# A minibinder interface on a Cytophagales barstar-domain protein

A tryptophan sits among aspartates and glutamates on a largely helical face of the target, a barstar (barnase inhibitor) domain-containing protein from Cytophagales. The design set against it is a helical minibinder of 80 residues. Nothing here comes from measurement: structures and outcomes alike are predictions.

Target sequence: MAANFILSTSEAALADRFPDHFVAHIDGSKARTLKQFYAEIADVLEFPAFGNNLDALNDALNDLQWLEDEKIVLYFTNTDQLVSQERDPKKMASILAILEATVEDWKWMADDEEDLADHKEFSVVFEKSPRIESLLAEEGIAFELVG

Starting binder sequence: SNYIKEVIEYYYEKFNGIYISIMIKKLVKKVRKGAPKKVEKIAEKMAEHMGMSEEEIEEVVKMVKENPDEVEKVAKEMMQ

The predicted pose of the binder on its target:
């Protein structure tokens, strides 16, 4: 199965891979709790009305029609700190599940002529770290290494 | 409504919890649109990625078709 996530070791490699994309950057050091994560993602992706829960996150990520950009990259740095201060590990697992399902859905939408006008190219990139590698392994989520 | 909630909670605990809720919401959306090919695609994902049996998927799809509003409500509650 093709990987839905990218782990990056190089910002130069990222720039080469996504030359014309809107890069929505989330600094994991500012998104250490779930509440902080919601604030950061709503800000960088310009969510118009956000209820600060997993259902609202899923709905917003599968919409994106308020953004003019067709090609979007969600890029996480300092991933050792990303949602690292949540005591319940299911919170980060849920975020990863939503992100992976979102990438997959946008890929499948490209094959559907009915939805072509609303299509987005949506990619998720994490800066490589021991934490994010461990989390992806625990959840059985594949990734492509770039850089 | 107790029945629907109990069934969804059972599958939530048995499988990857939040992913079940995501798939159920997708099913509701596609059933409301009358998109049977999209419903089949979601069913394939549930079988392949979560290991749900054909019988389990049929139960969930039937529940969604018969009670889409209540099923959606419960799935959203599980995602709070």
């Amino acid at each position: 199965m093709a990987a839905n996530f990218i782990l990056s070791t190089s910002e130069a490699a990222l720039a080469d891979r996504f030359p014309d994309h809107f890069v929505a950057h989330i600094d994991g050091s500012k998104a250490r709790t779930l509440k902080q994560f919601y604030a950061e993602i709503a800000d960088v992706l310009e969510f118009p009305a956000f209820g600060n829960n997993l259902d609202a996150l899923n709905d917003a990520l599968n919409d994106l029609q308020w953004l003019e950009d067709e090609k979007i990259v969600l890029y996480f740095t300092n991933t050792d700190q990303l949602v690292s201060q949540e005591r319940d590990p299911k919170k980060m697992a849920s975020i990863l599940a939503i992100l992976e399902a979102t990438v997959e859905d946008w890929k499948w939408m490209a094959d559907d002529e009915e939805d072509l006008a609303d299509h987005k190219e949506f990619s998720v990139v994490f800066e490589k770290s021991p934490r994010i590698e461990s989390l992806l392994a625990e959840e059985g989520i594949a990734f492509e290494l770039v850089g | 409504s107790n029945y629907i909630k109990e069934v969804i909670e059972y599958y939530y605990e048995k499988f990857n919890g939040i992913y079940i809720s995501i798939m159920i919401k997708k099913l509701v959306k596609k059933v409301r649109k009358g998109a049977p090919k999209k419903v089949e695609k979601i069913a394939e994902k549930m079988a392949e990625h979560m290991g749900m049996s054909e019988e389990e998927i049929e139960e969930v799809v039937k529940m969604v078709k018969e009670n889409p509003d209540e099923v959606e409500k419960v799935a959203k509650e599980m995602m709070q």

At the start, binder helix 2 lays Ile18 and Ile22 against the target, while its Lys25 and Lys26 pair with target aspartates. Binder Lys38 in helix 3, and Lys76 and Met79 in helix 5, add further contacts. Each trial edits the parent, meaning the best design so far, and is compared with it.

## The contacts of helices 2, 3 and 5

Trial 1 makes I18F in helix 2, and the predicted interaction suffers badly. Binder Ile18 rests against target Ser94, whereas the phenylalanine variant cannot be placed reliably on the target. A rigid aromatic ring may be too bulky for this spot. The starting design remains the parent.

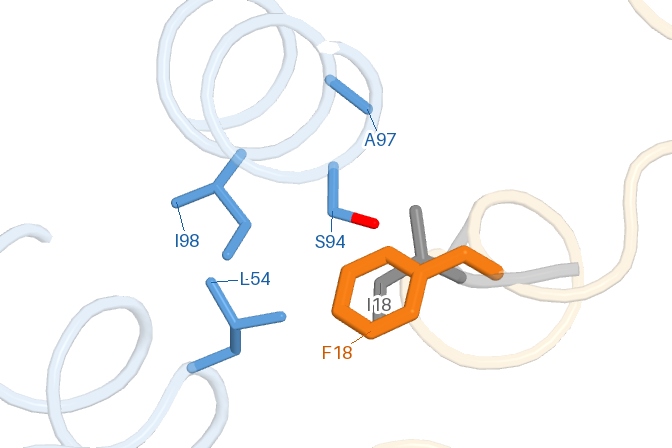
I18F, with the old side chain in gray, the new one in orange, and target Leu54, Ser94, Ala97 and Ile98 in blue. In every panel, a dashed line is a polar contact in that particular model; the description keeps to bonds found in a majority of the models.

Trial 2 combines K38Y, K76Y and Q80Y; if tested, it should come out far behind the parent. Binder Lys38 forms a salt bridge with target Asp112, Lys76 lies against target Asp55, and the terminal Gln80 grazes target Asn53 and Asp55. The variant has no dependable bound arrangement. Removing positive charges beside an acidic surface is a plausible cause, though the edits cannot be separated.

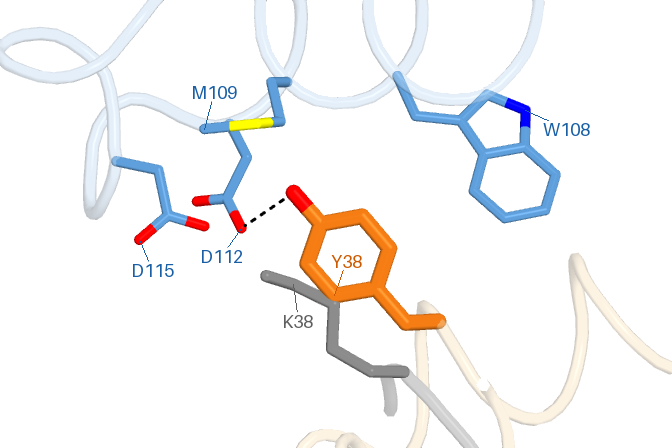
K38Y with target Trp108, Met109, Asp112 and Asp115.

Trial 3, I22A with K73E: probable severe impairment. Binder Ile22 covers target Ile98 and Ala101, while Lys73 in helix 5 makes no lasting contact. How the variant would sit is uncertain. Alanine may leave a hydrophobic gap, and glutamate may be repelled by the acidic target. Neither edit is kept.

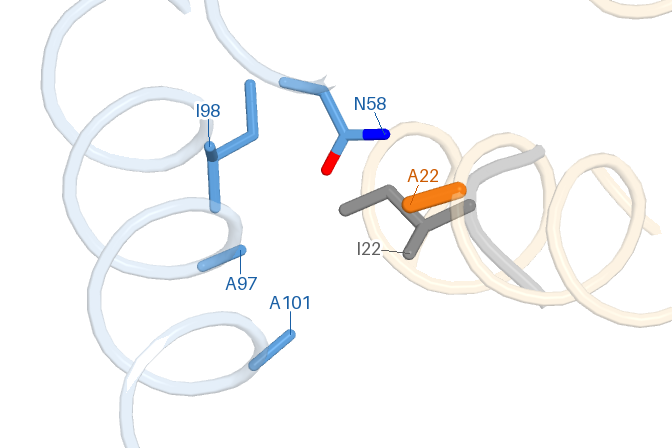
I22A, with the variant laid onto the parent's pose, beside target Asn58, Ala97, Ile98 and Ala101.

## Target Trp108 and the neighboring nonpolar patch

Trial 4 brings K26L in helix 2 together with K41M and H49R in helix 3, and the predicted interaction benefits. Binder Leu26 gives up the lysine's salt bridge to target Asp105 and instead lies against that residue and Trp108. Binder Met41 settles onto the same tryptophan, which the lysine only brushed. Binder Arg49 pairs with target Glu100, where histidine merely skimmed target Met1.

Binder Lys29 and Lys30 take over the pairing with target Asp105. The likely advantage is nonpolar cover for the indole ring with the nearby acids still matched, although no single edit can be credited. All three carry forward.

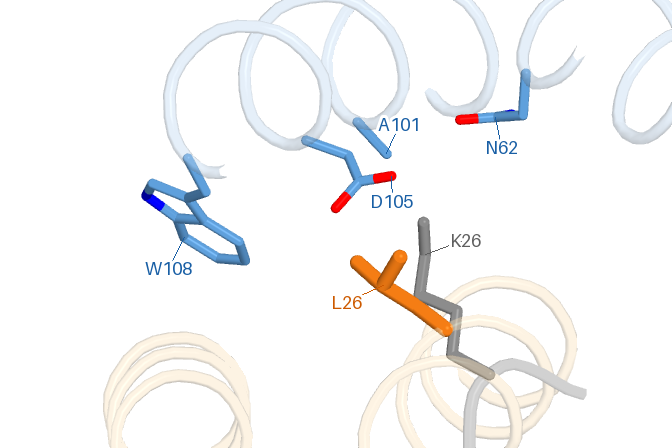
K26L with target Asn62, Ala101, Asp105 and Trp108.

Trial 5 pairs I18V with K33R, both in helix 2, and should come out behind the parent if tested. Binder residue 18 keeps target Ser94 but exchanges target Leu54 for Ile98. Binder Arg33 preserves the lysine's salt bridge to target Asp115. Since that pairing survives, valine's shorter reach is the likelier cause.

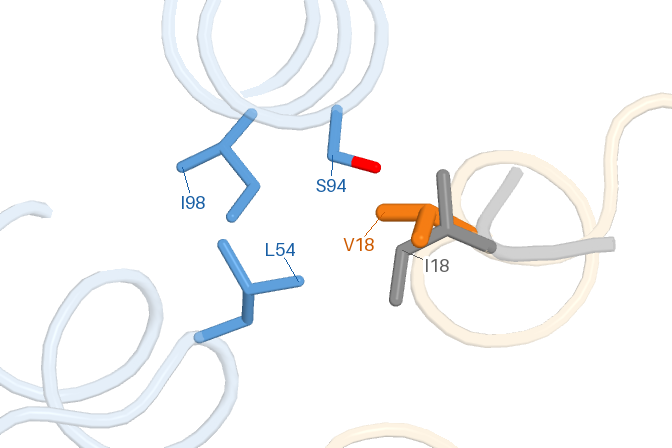
I18V with target Leu54, Ser94 and Ile98.

Trial 6, I22V with K45H: probable improvement. Binder residue 22 shifts from target Ala97 and Ile98 to Asn58 and Ala101, and binder Ile18 picks up the vacated contacts. In helix 3, binder Lys45 had salt bridges to target Glu100 and Glu104; histidine instead hydrogen-bonds to Glu104 and leans on target Trp108.

Binder Lys29 and Lys30 also release target Asp105, so a closer fit seems to outweigh the lost charge pairs. The share of each edit is unknown, and both enter the parent.

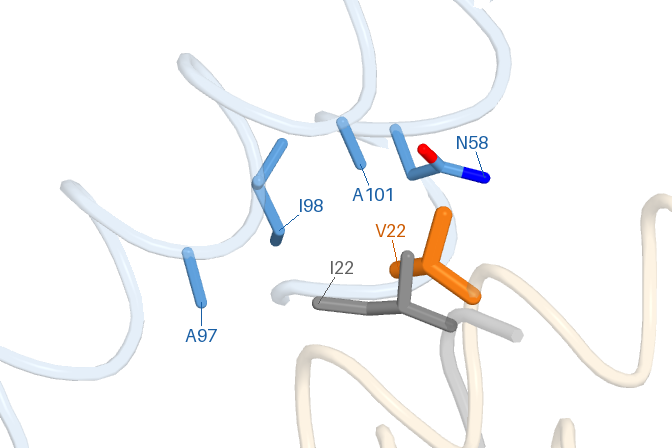
I22V with target Asn58, Ala97, Ile98 and Ala101.

Trial 7 restores earlier lysines through M41K and H45K, and the modelled interaction suffers heavily. Binder Lys41 scarcely reaches target Trp108. Binder Lys45 gains a salt bridge to target Glu100 but loses the histidine's contacts with target Glu104 and Trp108. This suggests that extra positive charge cannot substitute for covering the tryptophan.

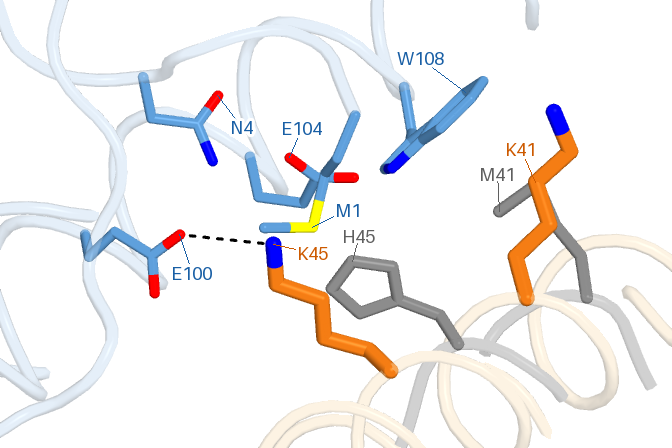
H45K and M41K with target Glu100, Glu104 and Trp108.

Trial 8 makes H45N alone, which is expected to finish behind the parent. Asparagine still touches target Trp108 but neither hydrogen-bonds to nor rests on target Glu104. Histidine's larger polar ring appears better able to span the acid and the indole at once, and it stays.

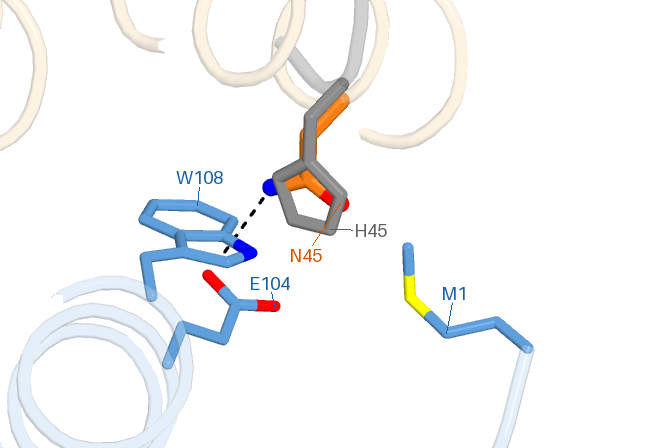
H45N with target Met1, Glu104 and Trp108.

## The acidic rim

Trial 9, K30T in helix 2: probably a wash. Binder Lys30 only grazes target Asp115, and threonine has no persistent partner. Binder Lys38 also loses its hold on target Asp112 and the Trp108 backbone, at no evident cost. Position 30 looks peripheral, and the parent keeps its lysine.

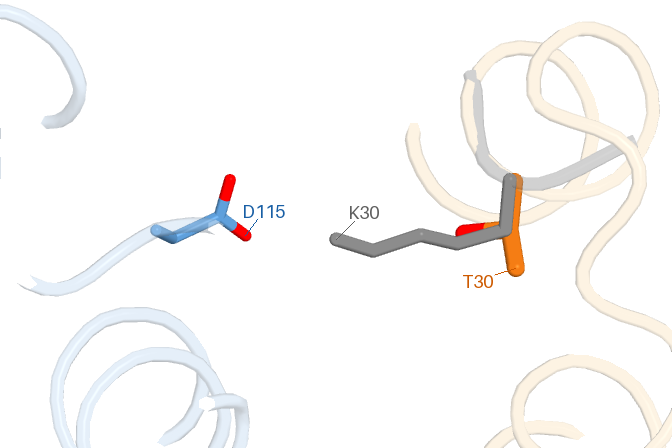
K30T with target Asp115.

Trial 10 combines K25R, K30H and R49W, and the predicted interaction suffers greatly. Binder Arg25 retains the salt bridges to target Asp55 and Asp59, and binder His30 gains a hydrogen bond to target Asp105. Binder Trp49 lies on target Glu100 and Ile141, but forfeits arginine's salt bridge to Glu100 and its hydrogen bond to the target Glu139 backbone. That polar loss is a reasonable suspect, though this trial does not isolate it.

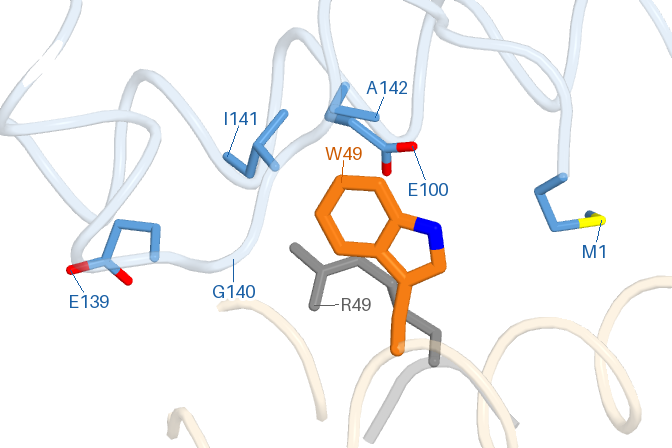
R49W with target Met1, Glu100, Glu139 and Ile141.

Trial 11 puts Y19W, K25R and L26F into helix 2; if tested, it should fall far behind the parent. Binder Tyr19 touches target Ala101 and hydrogen-bonds to target Glu104, whereas tryptophan meets only target Ala97. Binder Phe26 adds target Asn62 and Ala101 to leucine's contacts. Binder Arg25 still pairs with target Asp55 and Asp59, but binder Lys76 no longer does. Together, the larger side chains may disturb how the helix seats.

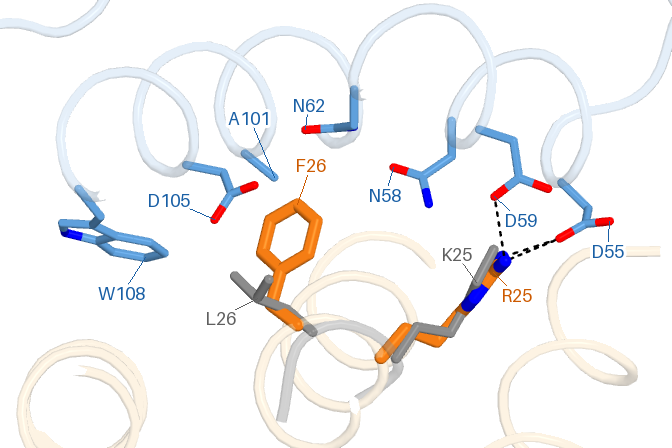
L26F and K25R with target Asp55, Asp59, Asn62, Ala101, Asp105 and Trp108.

Trial 12, K25M: probable major impairment. Methionine still lies against target Asp55 but cannot form the lysine's salt bridges to it and Asp59. The hydrogen bond from binder Tyr19 to target Glu104 also disappears. Because the side chains are similar in size, the missing charge is the likely explanation.

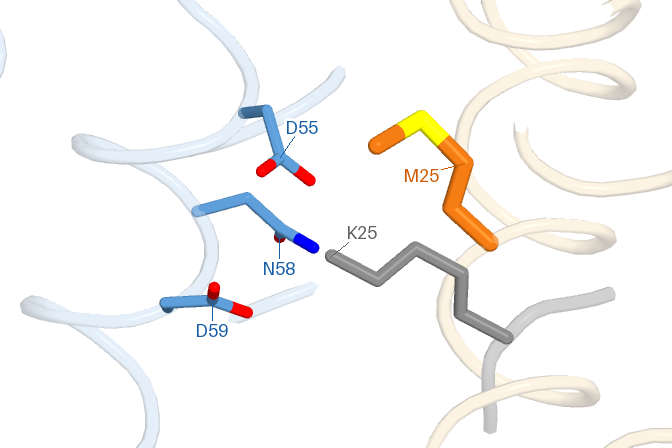
K25M with target Asp55, Asn58 and Asp59.

## The binder's C-terminus and the flank of helix 2

Trial 13 makes Q80H, and the computed interaction is essentially unaffected. The binder's terminal glutamine is in only glancing contact with target Asn53 and Asp55, and histidine just brushes Asn53. There seems little to lose in this exchange, and glutamine stays.

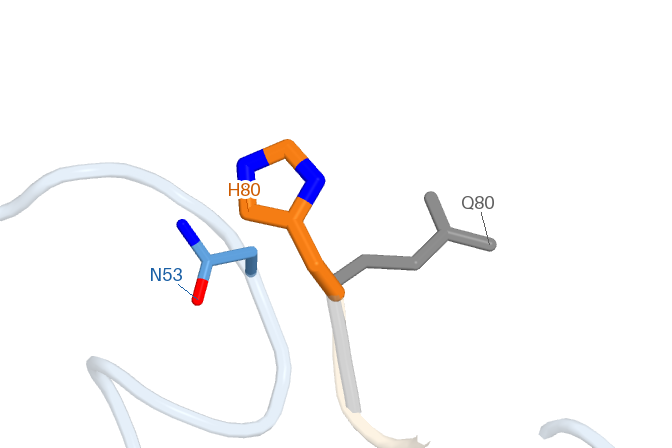
Q80H with target Asn53.

Trial 14 makes S21L in helix 2, which should come out ahead of the parent if tested. Neither serine nor leucine holds a contact with the target, so direct contacts do not explain the gain. Elsewhere, binder Met79 gains a backbone-to-backbone hydrogen bond with target Leu54 while leaving target Ile98, and binder Gln80 hydrogen-bonds to target Asn53. Leucine favors helices more than serine does and may steady the binder's own fold. The edit carries forward.

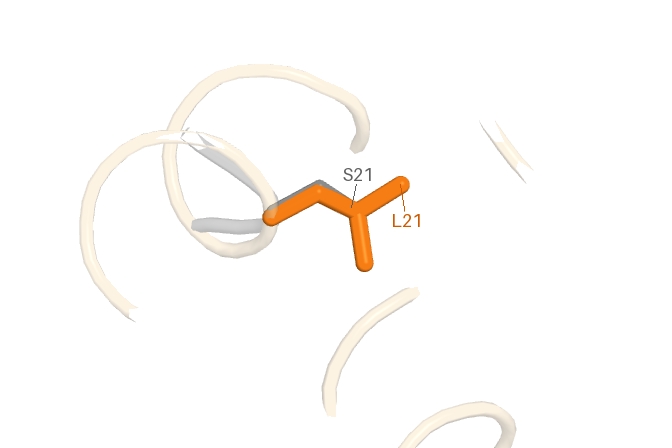
S21L, with no target residue near enough to be drawn.

Trial 15, N16M with K25H: probable large impairment. Binder residue 16, in a loop, only skims target Glu139 before and after. Binder His25 hardly reaches target Asn58 and Asp59, and the lysine's salt bridges are gone, as are the hydrogen bonds from binder Tyr19 and His45 to target Glu104. Histidine is shorter and mostly uncharged, so the result fits the charge requirement suggested by K25M.

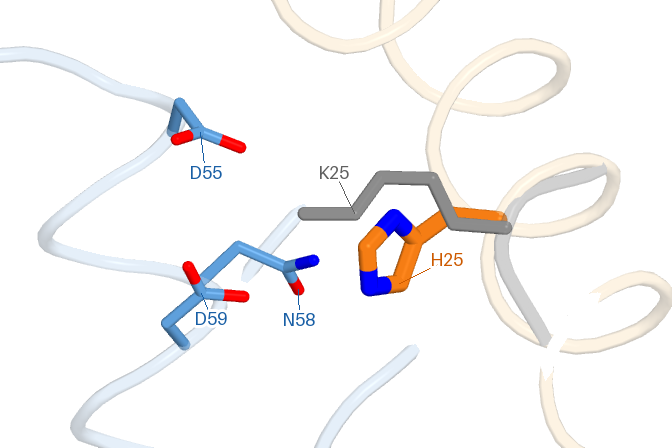
K25H with target Asp55, Asn58 and Asp59.

## The target helix from Glu100 to Trp108

Trial 16 combines V22Q, L26K and M41K, and the predicted interaction suffers severely. In the parent, Val22 sits on target Asn58 and Ala101, while binder Leu26 and Met41 flank target Trp108. No trustworthy placement emerges for the variant. Making all these side chains polar or charged probably strips too much from the hydrophobic center.

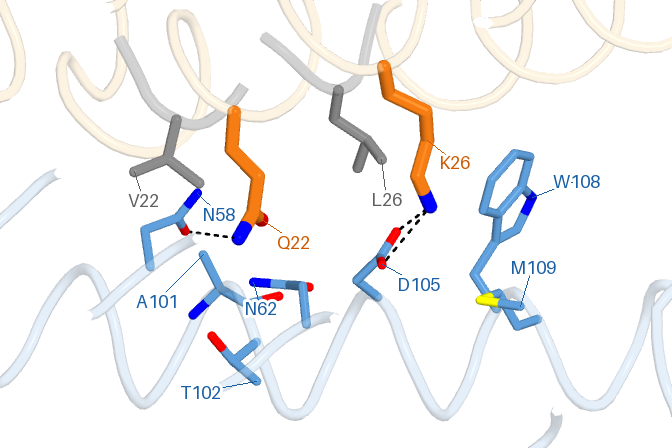
V22Q and L26K with target Asn58, Ala101, Asp105 and Trp108.

Trial 17 makes R49Q alone, which is expected to land far behind the parent. Binder Arg49 links target Glu100 with the backbone of target Glu139, while glutamine finds no stable partner. Binder Tyr19 and His45 also lose their hydrogen bonds to target Glu104. As with R49W, arginine's charge and reach appear to be what is missing.

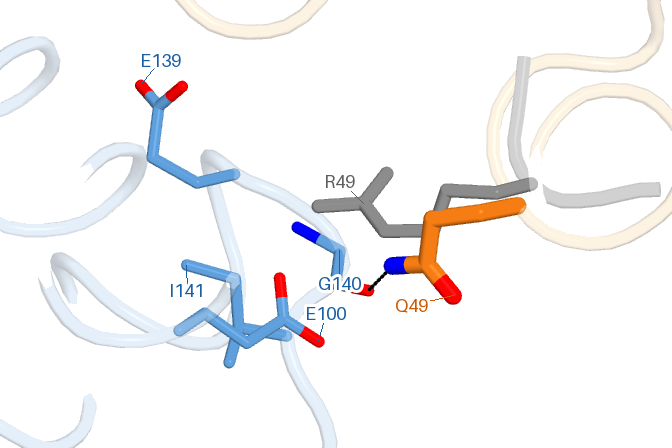
R49Q with target Glu100, Glu139, Gly140 and Ile141.

Trial 18, M23Q in helix 2 with I42V in helix 3: probable severe impairment. Binder Met23 rests on target Ala101 and Trp108, but glutamine only grazes target Ala101 and Asp105. Binder Ile42 also touches the tryptophan, and valine falls short of it. Binder Met41 and Lys38 lose their contacts with it too. The enclosure around the ring seems to open, though either edit could be responsible. The parent stands.

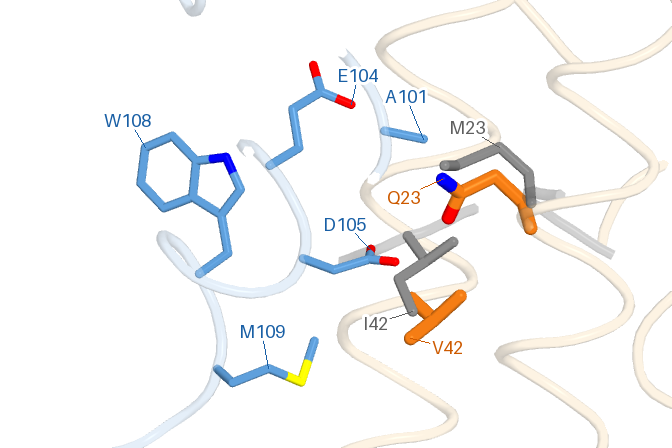
M23Q and I42V with target Ala101, Glu104, Asp105 and Trp108.

## The whole interface

The best design comes from trial 14 and carries S21L, I22V, K26L, K41M, K45H and H49R. It is predicted to be far better than the starting design, and its interface is modelled with confidence.

Final binder sequence: SNYIKEVIEYYYEKFNGIYILVMIKLLVKKVRKGAPKKVEMIAEHMAERMGMSEEEIEEVVKMVKENPDEVEKVAKEMMQ

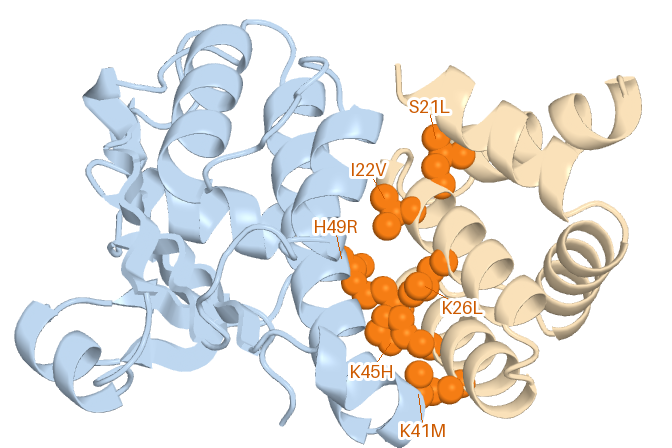
The final complex, with the target in pale blue, the binder in pale orange, and side chains that differ from the start as orange spheres.

The predictions favor a nonpolar enclosure for target Trp108, built from binder Met23, Leu26, Met41 and Ile42. Binder His45 completes it and, along with Tyr19, hydrogen-bonds to target Glu104. On the adjoining patch, they favor modest branched side chains, with isoleucine at binder position 18 and valine at 22. Binder Leu21 seems to help indirectly.

Positive charge is favored where it has specific partners: binder Lys25, backed by Lys76, at target Asp55 and Asp59, and binder Arg49 at target Glu100 and the Glu139 backbone. The backbone of binder Met79 ties the C-terminal end to target Leu54 and Asp55. Binder positions 30 and 80 tolerate the single edits tried there.

The predictions argue against removing the charge at binder position 25 or 49, placing a bulky ring at 18, and shortening the hydrophobic side chains around the tryptophan or making them polar. Acidic as this target is, they favor covering that ring over surrounding it with lysines.